# A minibinder against the Rieske domain of silkworm cholesterol 7-desaturase

The starting design was an 87-residue minibinder set against the Rieske domain of cholesterol 7-desaturase nvd from Bombyx mori. Nothing was measured in a laboratory: every structure and outcome here was computed.

Target sequence: WFAVAETRELKVGSVLSIDALGQNLCVYRGEDGLARCVDAYCPHLGANLAVGGTVRGSCIECPFHKWRFNAAGTCVSLPGSDIAPKGVSIRTWCVVETDGAIWI

Starting binder: QNKRLTANMPLEDFLKDPEKIVEQLREFIKEVFRKDGEKLYKKLLEFAKKYSEKYVGKDKIKKVDKKYTLLIKSGPDYVALIITRNN

Predicted structure:
């Protein structure tokens, strides 16, 4: 397990860019209060979710075409969007939060 | 002092092998909860296995020794395993 952030650094609805384990990671706190971690780069056009991404519920939303990736990393359709590609996903990480720290 | 450990992961990863997920948490649980850690690990392991076998997508709670609460929280795409020490 690798400590990537302090609990106080990651407010609800916020996103952090973290370089850890030889990768650029997107660490975010969903509106449900749970810290989550995904690979930072959107597979569509290589957008960096950790730089321009937005928290939407438990999802992280890519700034390009507003694709959302759910807590499993699966790209999901939005209301009013029919162009989300099937079979598109990003890698997700198991996240532990304890003792004021966030670990992957 | 309230102690809490939250582990969350994709639902599919949890259901595929809940024992492996909980085994990966064993050392964290032991460090956080000290002398009670091994007992909490074993109770969480049993609870997670039972939850995954009869998965219905609802939150489940189990109390341990009136001192600890084990919570399995799920949404459509994730599971969170939560251990809380009650004061």
């Amino acid at each position: 397990w690798f400590a990537v952030a302090e609990t106080r650094e990651l407010k609800v609805g916020s996103v952090l860019s973290i370089d850890a384990l030889g990768q650029n990671l997107c660490v975010y706190r969903g509106e449900d209060g749970l810290a989550r971690c995904v690979d930072a780069y959107c597979p569509h056009l290589g957008a960096n979710l950790a730089v321009g991404g937005t928290v939407r519920g438990s999802c992280i939303e890519c700034p390009f075409h507003k694709w959302r990736f759910n807590a499993a990393g699966t790209c999901v359709s939005l209301p009013g969007s029919d162009i989300a590609p099937k079979g598109v996903s990003i890698r997700t990480w198991c996240v532990v939060e304890t003792d004021g720290a966030i670990w992957i | 002092q309230n102690k809490r450990l939250t582990a969350n992961m994709p639902l599919e990863d949890f259901l595929k092998d809940p024992e492996k997920i909980v085994e990966q948490l064993r050392e964290f649980i032991k460090e956080v909860f000290r002398k009670d850690g091994e007992k909490l690990y074993k109770k969480l392991l049993e609870f997670a296995k039972k939850y995954s076998e009869k998965y219905v997508g609802k939150d489940k709670i189990k109390k341990v020794d009136k001192k600890y609460t084990l919570l399995i929280k799920s949404g459509p795409d994730y599971v969170a395993l939560i251990i809380t020490r009650n004061n």

The binder's first strand paired with a target strand, Thr6 making a backbone hydrogen bond with the target's Glu97, and Asn8 with its Val95. Nearby, the binder's Lys3 formed a salt bridge with the target's Asp99. On one side of the paired strands, the binder's second helix covered the target's Trp1, Val96, Thr98 and Trp103. On the other, the binder's Asp77 and Tyr78 met a patch formed by Leu34, Asn70 and Ala71.

Each mutant was built from the best design so far, the incumbent, and compared with it. Below, replaced residues belong to the binder and their contact partners to the target.

## 1. L5S/P10V/Q24H

In the first strand, Leu5 lay against Val96 and Thr98, and Pro10 against Ala72. The helical Gln24 had a backbone hydrogen bond with Trp1. If these replacements were made, predicted binding was likely to be comparable, so the incumbent stayed.

Ser5 hydrogen-bonded to Thr98, Val10 kept the Ala72 contact and His24 rested on Trp1. The binder's Ala80 gained contact with Leu34, while its Arg4 and Val32 let go of Thr98. Gains and losses may have cancelled.

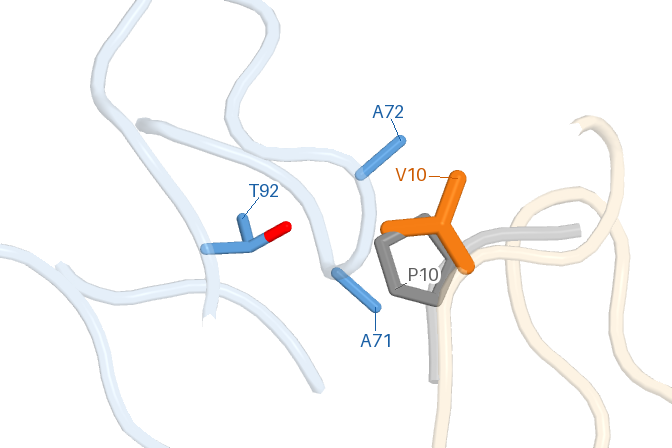
P10V beside Ala71, Ala72 and Thr92, with the old side chain gray, the new one orange and target residues blue. Each close-up shows one of several predicted models, with close polar atoms joined by dashes; the description keeps to bonds found in a majority of the models.

## 2. L25D/V32L/Y78K

Leu25 and Val32, both helical, touched Trp1 and Thr98 respectively, and Tyr78 in the fourth strand covered Leu34 and Ala71. This mutant was predicted to bind far less tightly than the incumbent.

No reliable complex emerged. Putting charges against an indole ring and a nonpolar patch probably cost too much, since charged groups resist losing their water.

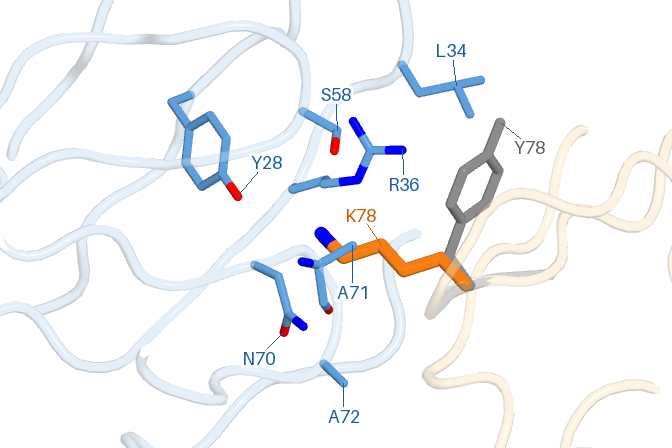
Y78K laid onto the earlier design's pose, near the target's Leu34, Arg36 and Ala71.

## 3. Q24M/V32A/K73A

Gln24 bonded to Trp1 and Val32 met Thr98, whereas Lys73, in the third strand, had no lasting partner. With these replacements, the binder was expected to bind about as tightly, and they were not kept.

Met24 leaned on Trp1, and Ala32 only grazed Thr98 and Asp99. The binder's Arg4 and Phe28 also lost Thr98, suggesting that these contacts were dispensable or that methionine compensated.

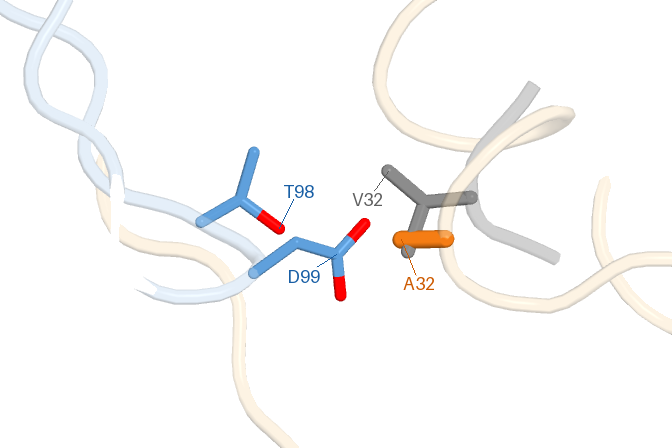
V32A beside the target's Thr98 and Asp99.

## 4. T6W/V32S/D77T

Thr6 paired with Glu97, Val32 touched Thr98, and the loop residue Asp77 hydrogen-bonded to Asn70 while lying against it and Ala71. In the modelled complex, this was a strongly affinity-reducing change.

The binder's placement became uncertain. Tryptophan may have crowded the paired strands, or threonine may have been a poor substitute at Asn70.

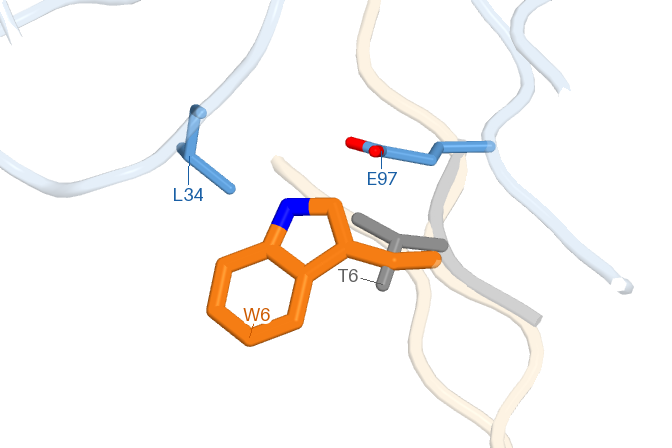
T6W laid onto the earlier design's pose, with the target's Leu34 and Glu97.

## 5. Q24M/L25A/A80R

Gln24 and Leu25 both engaged Trp1, and Ala80 in the fourth strand skimmed Leu34. The prediction was that these replacements probably left the binder binding far less tightly.

No dependable pose was found. Since Q24M had been tolerated in mutant 3, suspicion fell on the loss of leucine's cover over Trp1 or on the large, charged arginine beside Leu34.

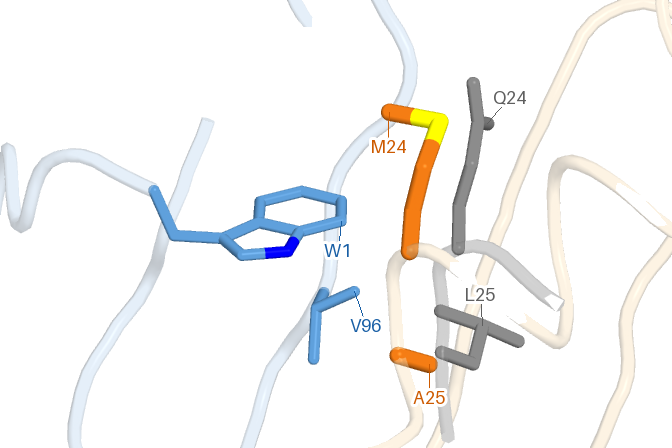
Q24M and L25A near the target's Trp1 and Val96.

## 6. T6R/P10W/F28M

Thr6 paired with Glu97, Pro10 met Ala72, and the helical Phe28 sat among Trp1, Val96, Thr98 and Trp103. Versus the incumbent, the mutant was predicted to bind far worse.

Its contacts could not be assigned with confidence. Methionine preserved a nonpolar side chain at 28, so the added bulk along the first strand was a plausible, though unproven, cause.

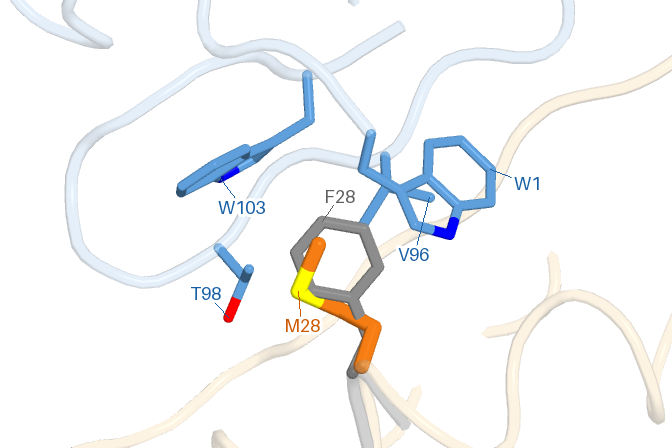
F28M among the target's Trp1, Val96, Thr98 and Trp103.

## 7. L5H/A7F/K73R

Leu5 rested on Val96 and Thr98, its strand neighbor Ala7 brushed Val95 and Val96, and Lys73 was free of the target. If these replacements were made, predicted binding was likely to be much poorer.

The complex had no trustworthy arrangement. Rings at positions 5 and 7, on the same face of the strand, may have obstructed backbone pairing.

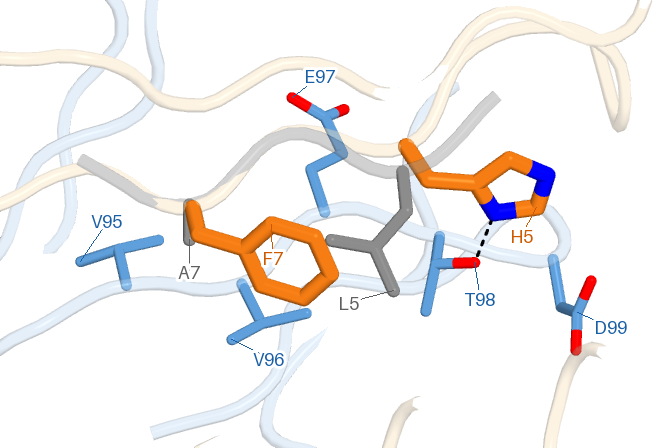
L5H and A7F along the target's Val95 to Asp99.

## 8. N8Y/Q24V/D77S

Asn8 hydrogen-bonded to the backbones of Ala35 and Val95, Gln24 to Trp1, and Asp77 to Asn70. Together, the replacements were expected to make binding far weaker than the incumbent's.

No convincing pose resulted. Tyrosine may have been too large beside Ala35, although valine's poor fit to helices or the loss of aspartate could also have mattered.

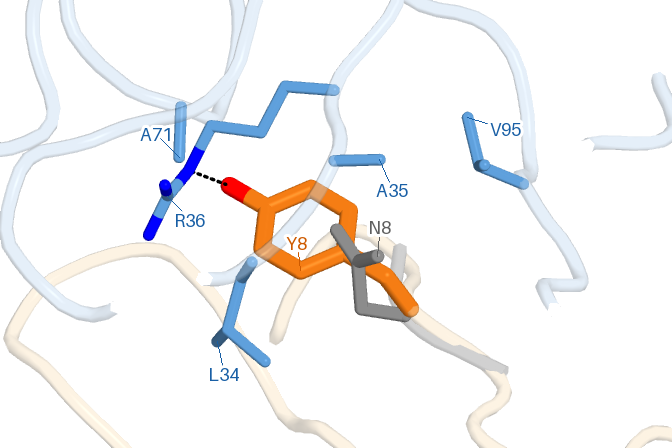
N8Y near the target's Leu34, Ala35, Arg36 and Val95.

## 9. F28D/D77L

Phe28 occupied the patch around Val96 and the tryptophans, while Asp77 bonded to Asn70. With F28D/D77L, the binder was expected to bind much less tightly.

The binder found no well-defined position. The chemistry was probably mismatched at both sites: a carboxylate faced nonpolar surface, and leucine's side chain could not hydrogen-bond to an amide.

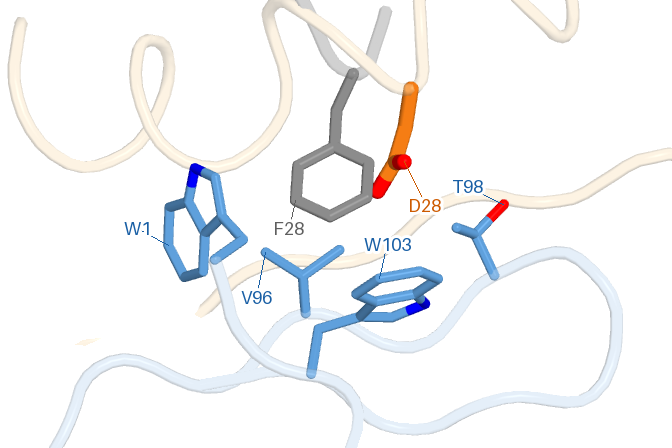
F28D laid onto the earlier design's pose, facing the target's Trp1, Val96, Thr98 and Trp103.

## 10. T6N/N8L/Y78Q

Thr6 and Asn8 paired with the target strand, Asn8 also bonded to Ala35, and Tyr78 covered Leu34 and Ala71. For the binder in complex with the target, this change was computed to reduce affinity.

Backbone pairing survived, but Leu8 exchanged the Ala35 bond for contact with Arg36. Gln78 kept Ala71 and hydrogen-bonded to Arg36, leaving Leu34. The binder's Pro10 lost Ala72, and its Asp77 lost Ala71. The new polar bond apparently did not repay the lost packing.

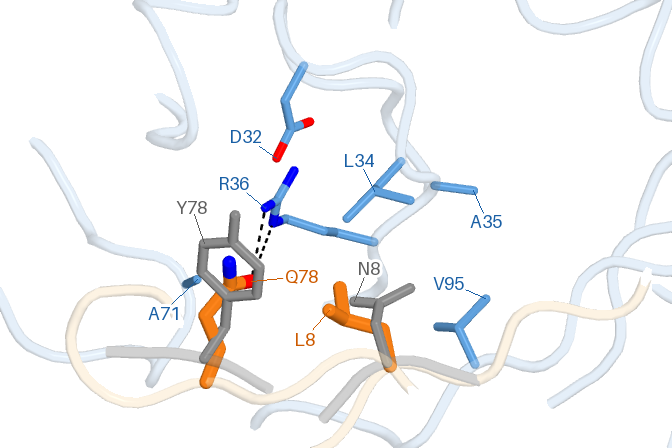
N8L and Y78Q around the target's Leu34, Ala35, Arg36 and Ala71.

## 11. V32A/D77E/A80Y

Val32 touched Thr98, Asp77 engaged Asn70 and Ala71, and Ala80 just reached Leu34. By prediction, these replacements probably left the binder binding less tightly.

Ala32 again made only glancing contact. Glu77 moved to Ala72 and hydrogen-bonded to Thr74, while Tyr80 lay on Leu34 and Arg36, bonding to the latter. The binder's Tyr78 shifted from Leu34 to Ala72, its Thr6 reached Leu34, and its Arg4 and Pro10 lost their partners. The larger side chains seemed to have displaced a better arrangement.

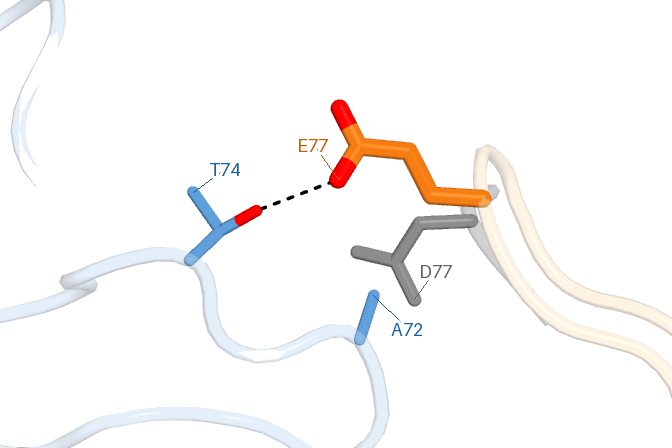
D77E with the target's Ala72 and Thr74, the old binder laid onto the new pose.

## 12. Q24N/L25R/Y78H

Gln24 and Leu25 held Trp1, and Tyr78 spanned Leu34 and Ala71. Versus the incumbent, this mutant bound worse in the prediction.

The binder adopted a different pose. Asn24 had no stable partner, Arg25 merely brushed Cys94, and His78 kept only Ala71. Losing nonpolar contact on both sides of the paired strands may have let the binder shift.

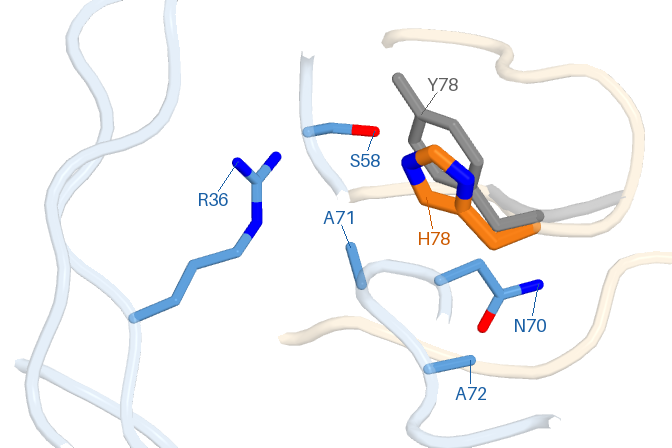
Y78H near the target's Asn70, Ala71 and Ala72, the old binder laid onto the new pose.

## 13. N8T/F28L/Y51F

Asn8 bonded to Ala35 and Val95, Phe28 sat on the tryptophan-lined patch, and Tyr51, in a loop, had no regular target contact. If these replacements were made, predicted binding was likely to be better, and the mutant became the incumbent.

Thr8 kept the Val95 pairing without the Ala35 bond, Leu28 lay on Trp1 and Val96, and Phe51 remained uninvolved. The binder's Ala80 settled onto Leu34. Threonine's preference for strands and leucine's for helices may have helped, but no replacement could be credited alone.

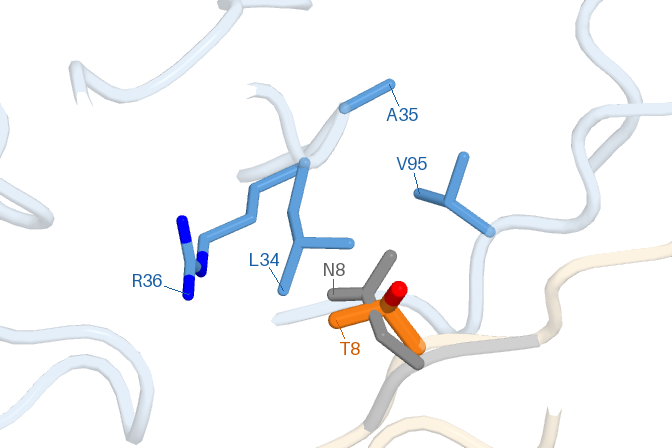
N8T beside the target's Leu34, Ala35, Arg36 and Val95.

## 14. Q24N/K73R/R85E

Gln24 had its backbone bond with Trp1, while Lys73 and the fourth strand's Arg85 made no persistent target contact. This mutant was predicted to bind more tightly than the incumbent, and succeeded it.

Asn24 kept the bond, Arg73 and Glu85 stayed out of the interface, and the binder's Tyr78 lost Ala71. The contacts did not explain the gain. Q24N and K73R had each appeared in a poorer mutant, suggesting that their companions had been responsible there.

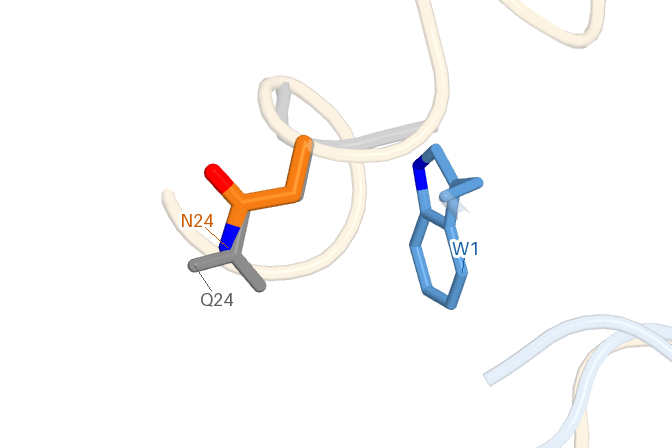
Q24N next to the target's Trp1.

## 15. L28I/Y78F/A80L

In the new incumbent, Leu28 reached Trp1, Val96, Thr98 and Trp103, while Tyr78 and Ala80 shared Leu34. With these replacements, the binder was expected to bind less tightly.

Every one of those contacts persisted, and Phe78 added Ala71, so the cause was not evident. Isoleucine's branching near the helix backbone, the missing hydroxyl or crowding by Leu80 could have contributed.

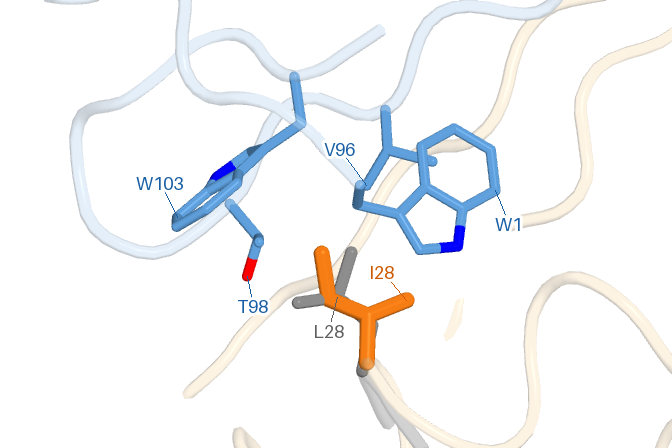
L28I against the target's Trp1, Val96, Thr98 and Trp103.

## 16. R4E/A7G/L25I

Arg4 had a backbone hydrogen bond with Thr98, Ala7 skimmed Val95 and Val96, and Leu25 lay on Trp1. In the modelled complex, this was an affinity-reducing change.

The contacts were unchanged and offered no explanation. Glycine may have loosened the pairing strand, or Glu4 may have been unwelcome along a target stretch carrying Glu97 and Asp99.

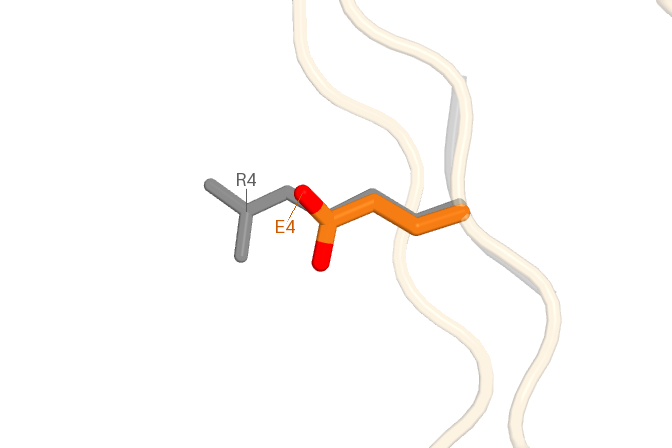
R4E, with no target residue close enough to be drawn.

## 17. P10F/L28Q/A80L

Pro10 touched Ala72, Leu28 occupied the tryptophan-lined patch, and Ala80 met Leu34. These replacements probably left the binder binding far less tightly, as computed.

No credible pose remained. Glutamine brought a polar amide to a nonpolar surface, and phenylalanine, like tryptophan earlier, may have been too large at position 10.

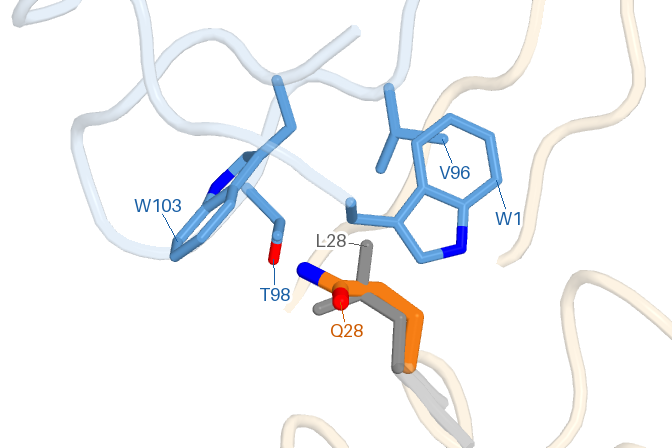
L28Q facing the target's Trp1, Val96, Thr98 and Trp103.

## 18. P10A/E31N

Pro10 rested on Ala72, and the helical Glu31 had no steady partner. Versus the incumbent, P10A/E31N was predicted to bind better, and it was adopted.

Ala10 retained Ala72 and Asn31 stayed unengaged, so no new contact accounted for the gain. Removing proline may have relaxed the strand, or removing a negative charge may have suited the target's acidic edge.

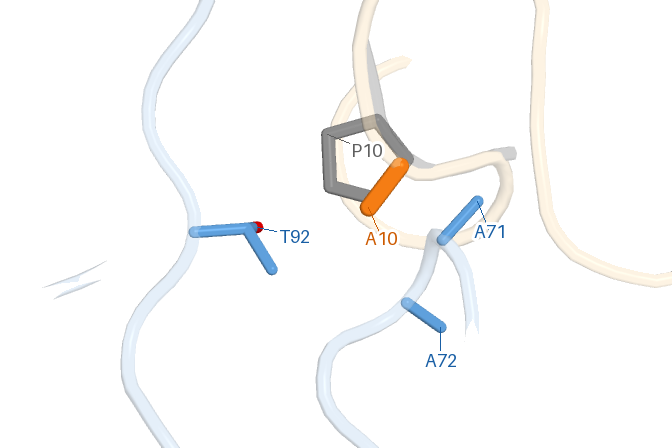
P10A beside the target's Ala71, Ala72 and Thr92.

## The final design and what the target favored

Mutant 18 was the best design, carrying N8T/P10A/Q24N/F28L/E31N/Y51F/K73R/R85E. It was predicted to bind far better than the start, with a confidently modelled interface.

Final binder: QNKRLTATMALEDFLKDPEKIVENLRELIKNVFRKDGEKLYKKLLEFAKKFSEKYVGKDKIKKVDKKYTLLIRSGPDYVALIITENN

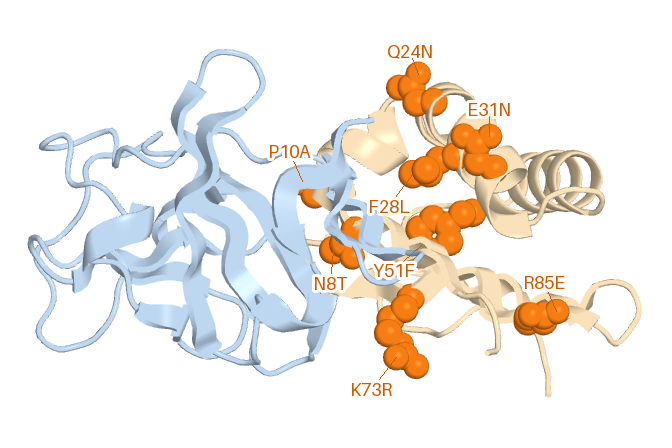
The whole final complex, with the target pale blue, the binder pale orange and side chains that differ from the start as orange spheres.

Because replacements always came in groups, the preferences at single positions remained inferences. The predictions favored a binder strand paired with the target's Val95 to Thr98, with threonine at binder positions 6 and 8 and alanine at 7 and 10. Every mutant that introduced an aromatic ring at these positions fared far worse.

On the binder's helix, they favored leucine at 25 and 28 to cover the target's Trp1, Val96 and Trp103, and disfavored charged or polar side chains there. Positions 24 and 32 were more forgiving. Across the strand, the binder's Asp77 suited Asn70 and Ala71, while its Tyr78 and small Ala80 suited Leu34; every mutant altering any of these lost ground. Overall, the predictions favored intact backbone pairing flanked by compact nonpolar packing, with little room for added bulk.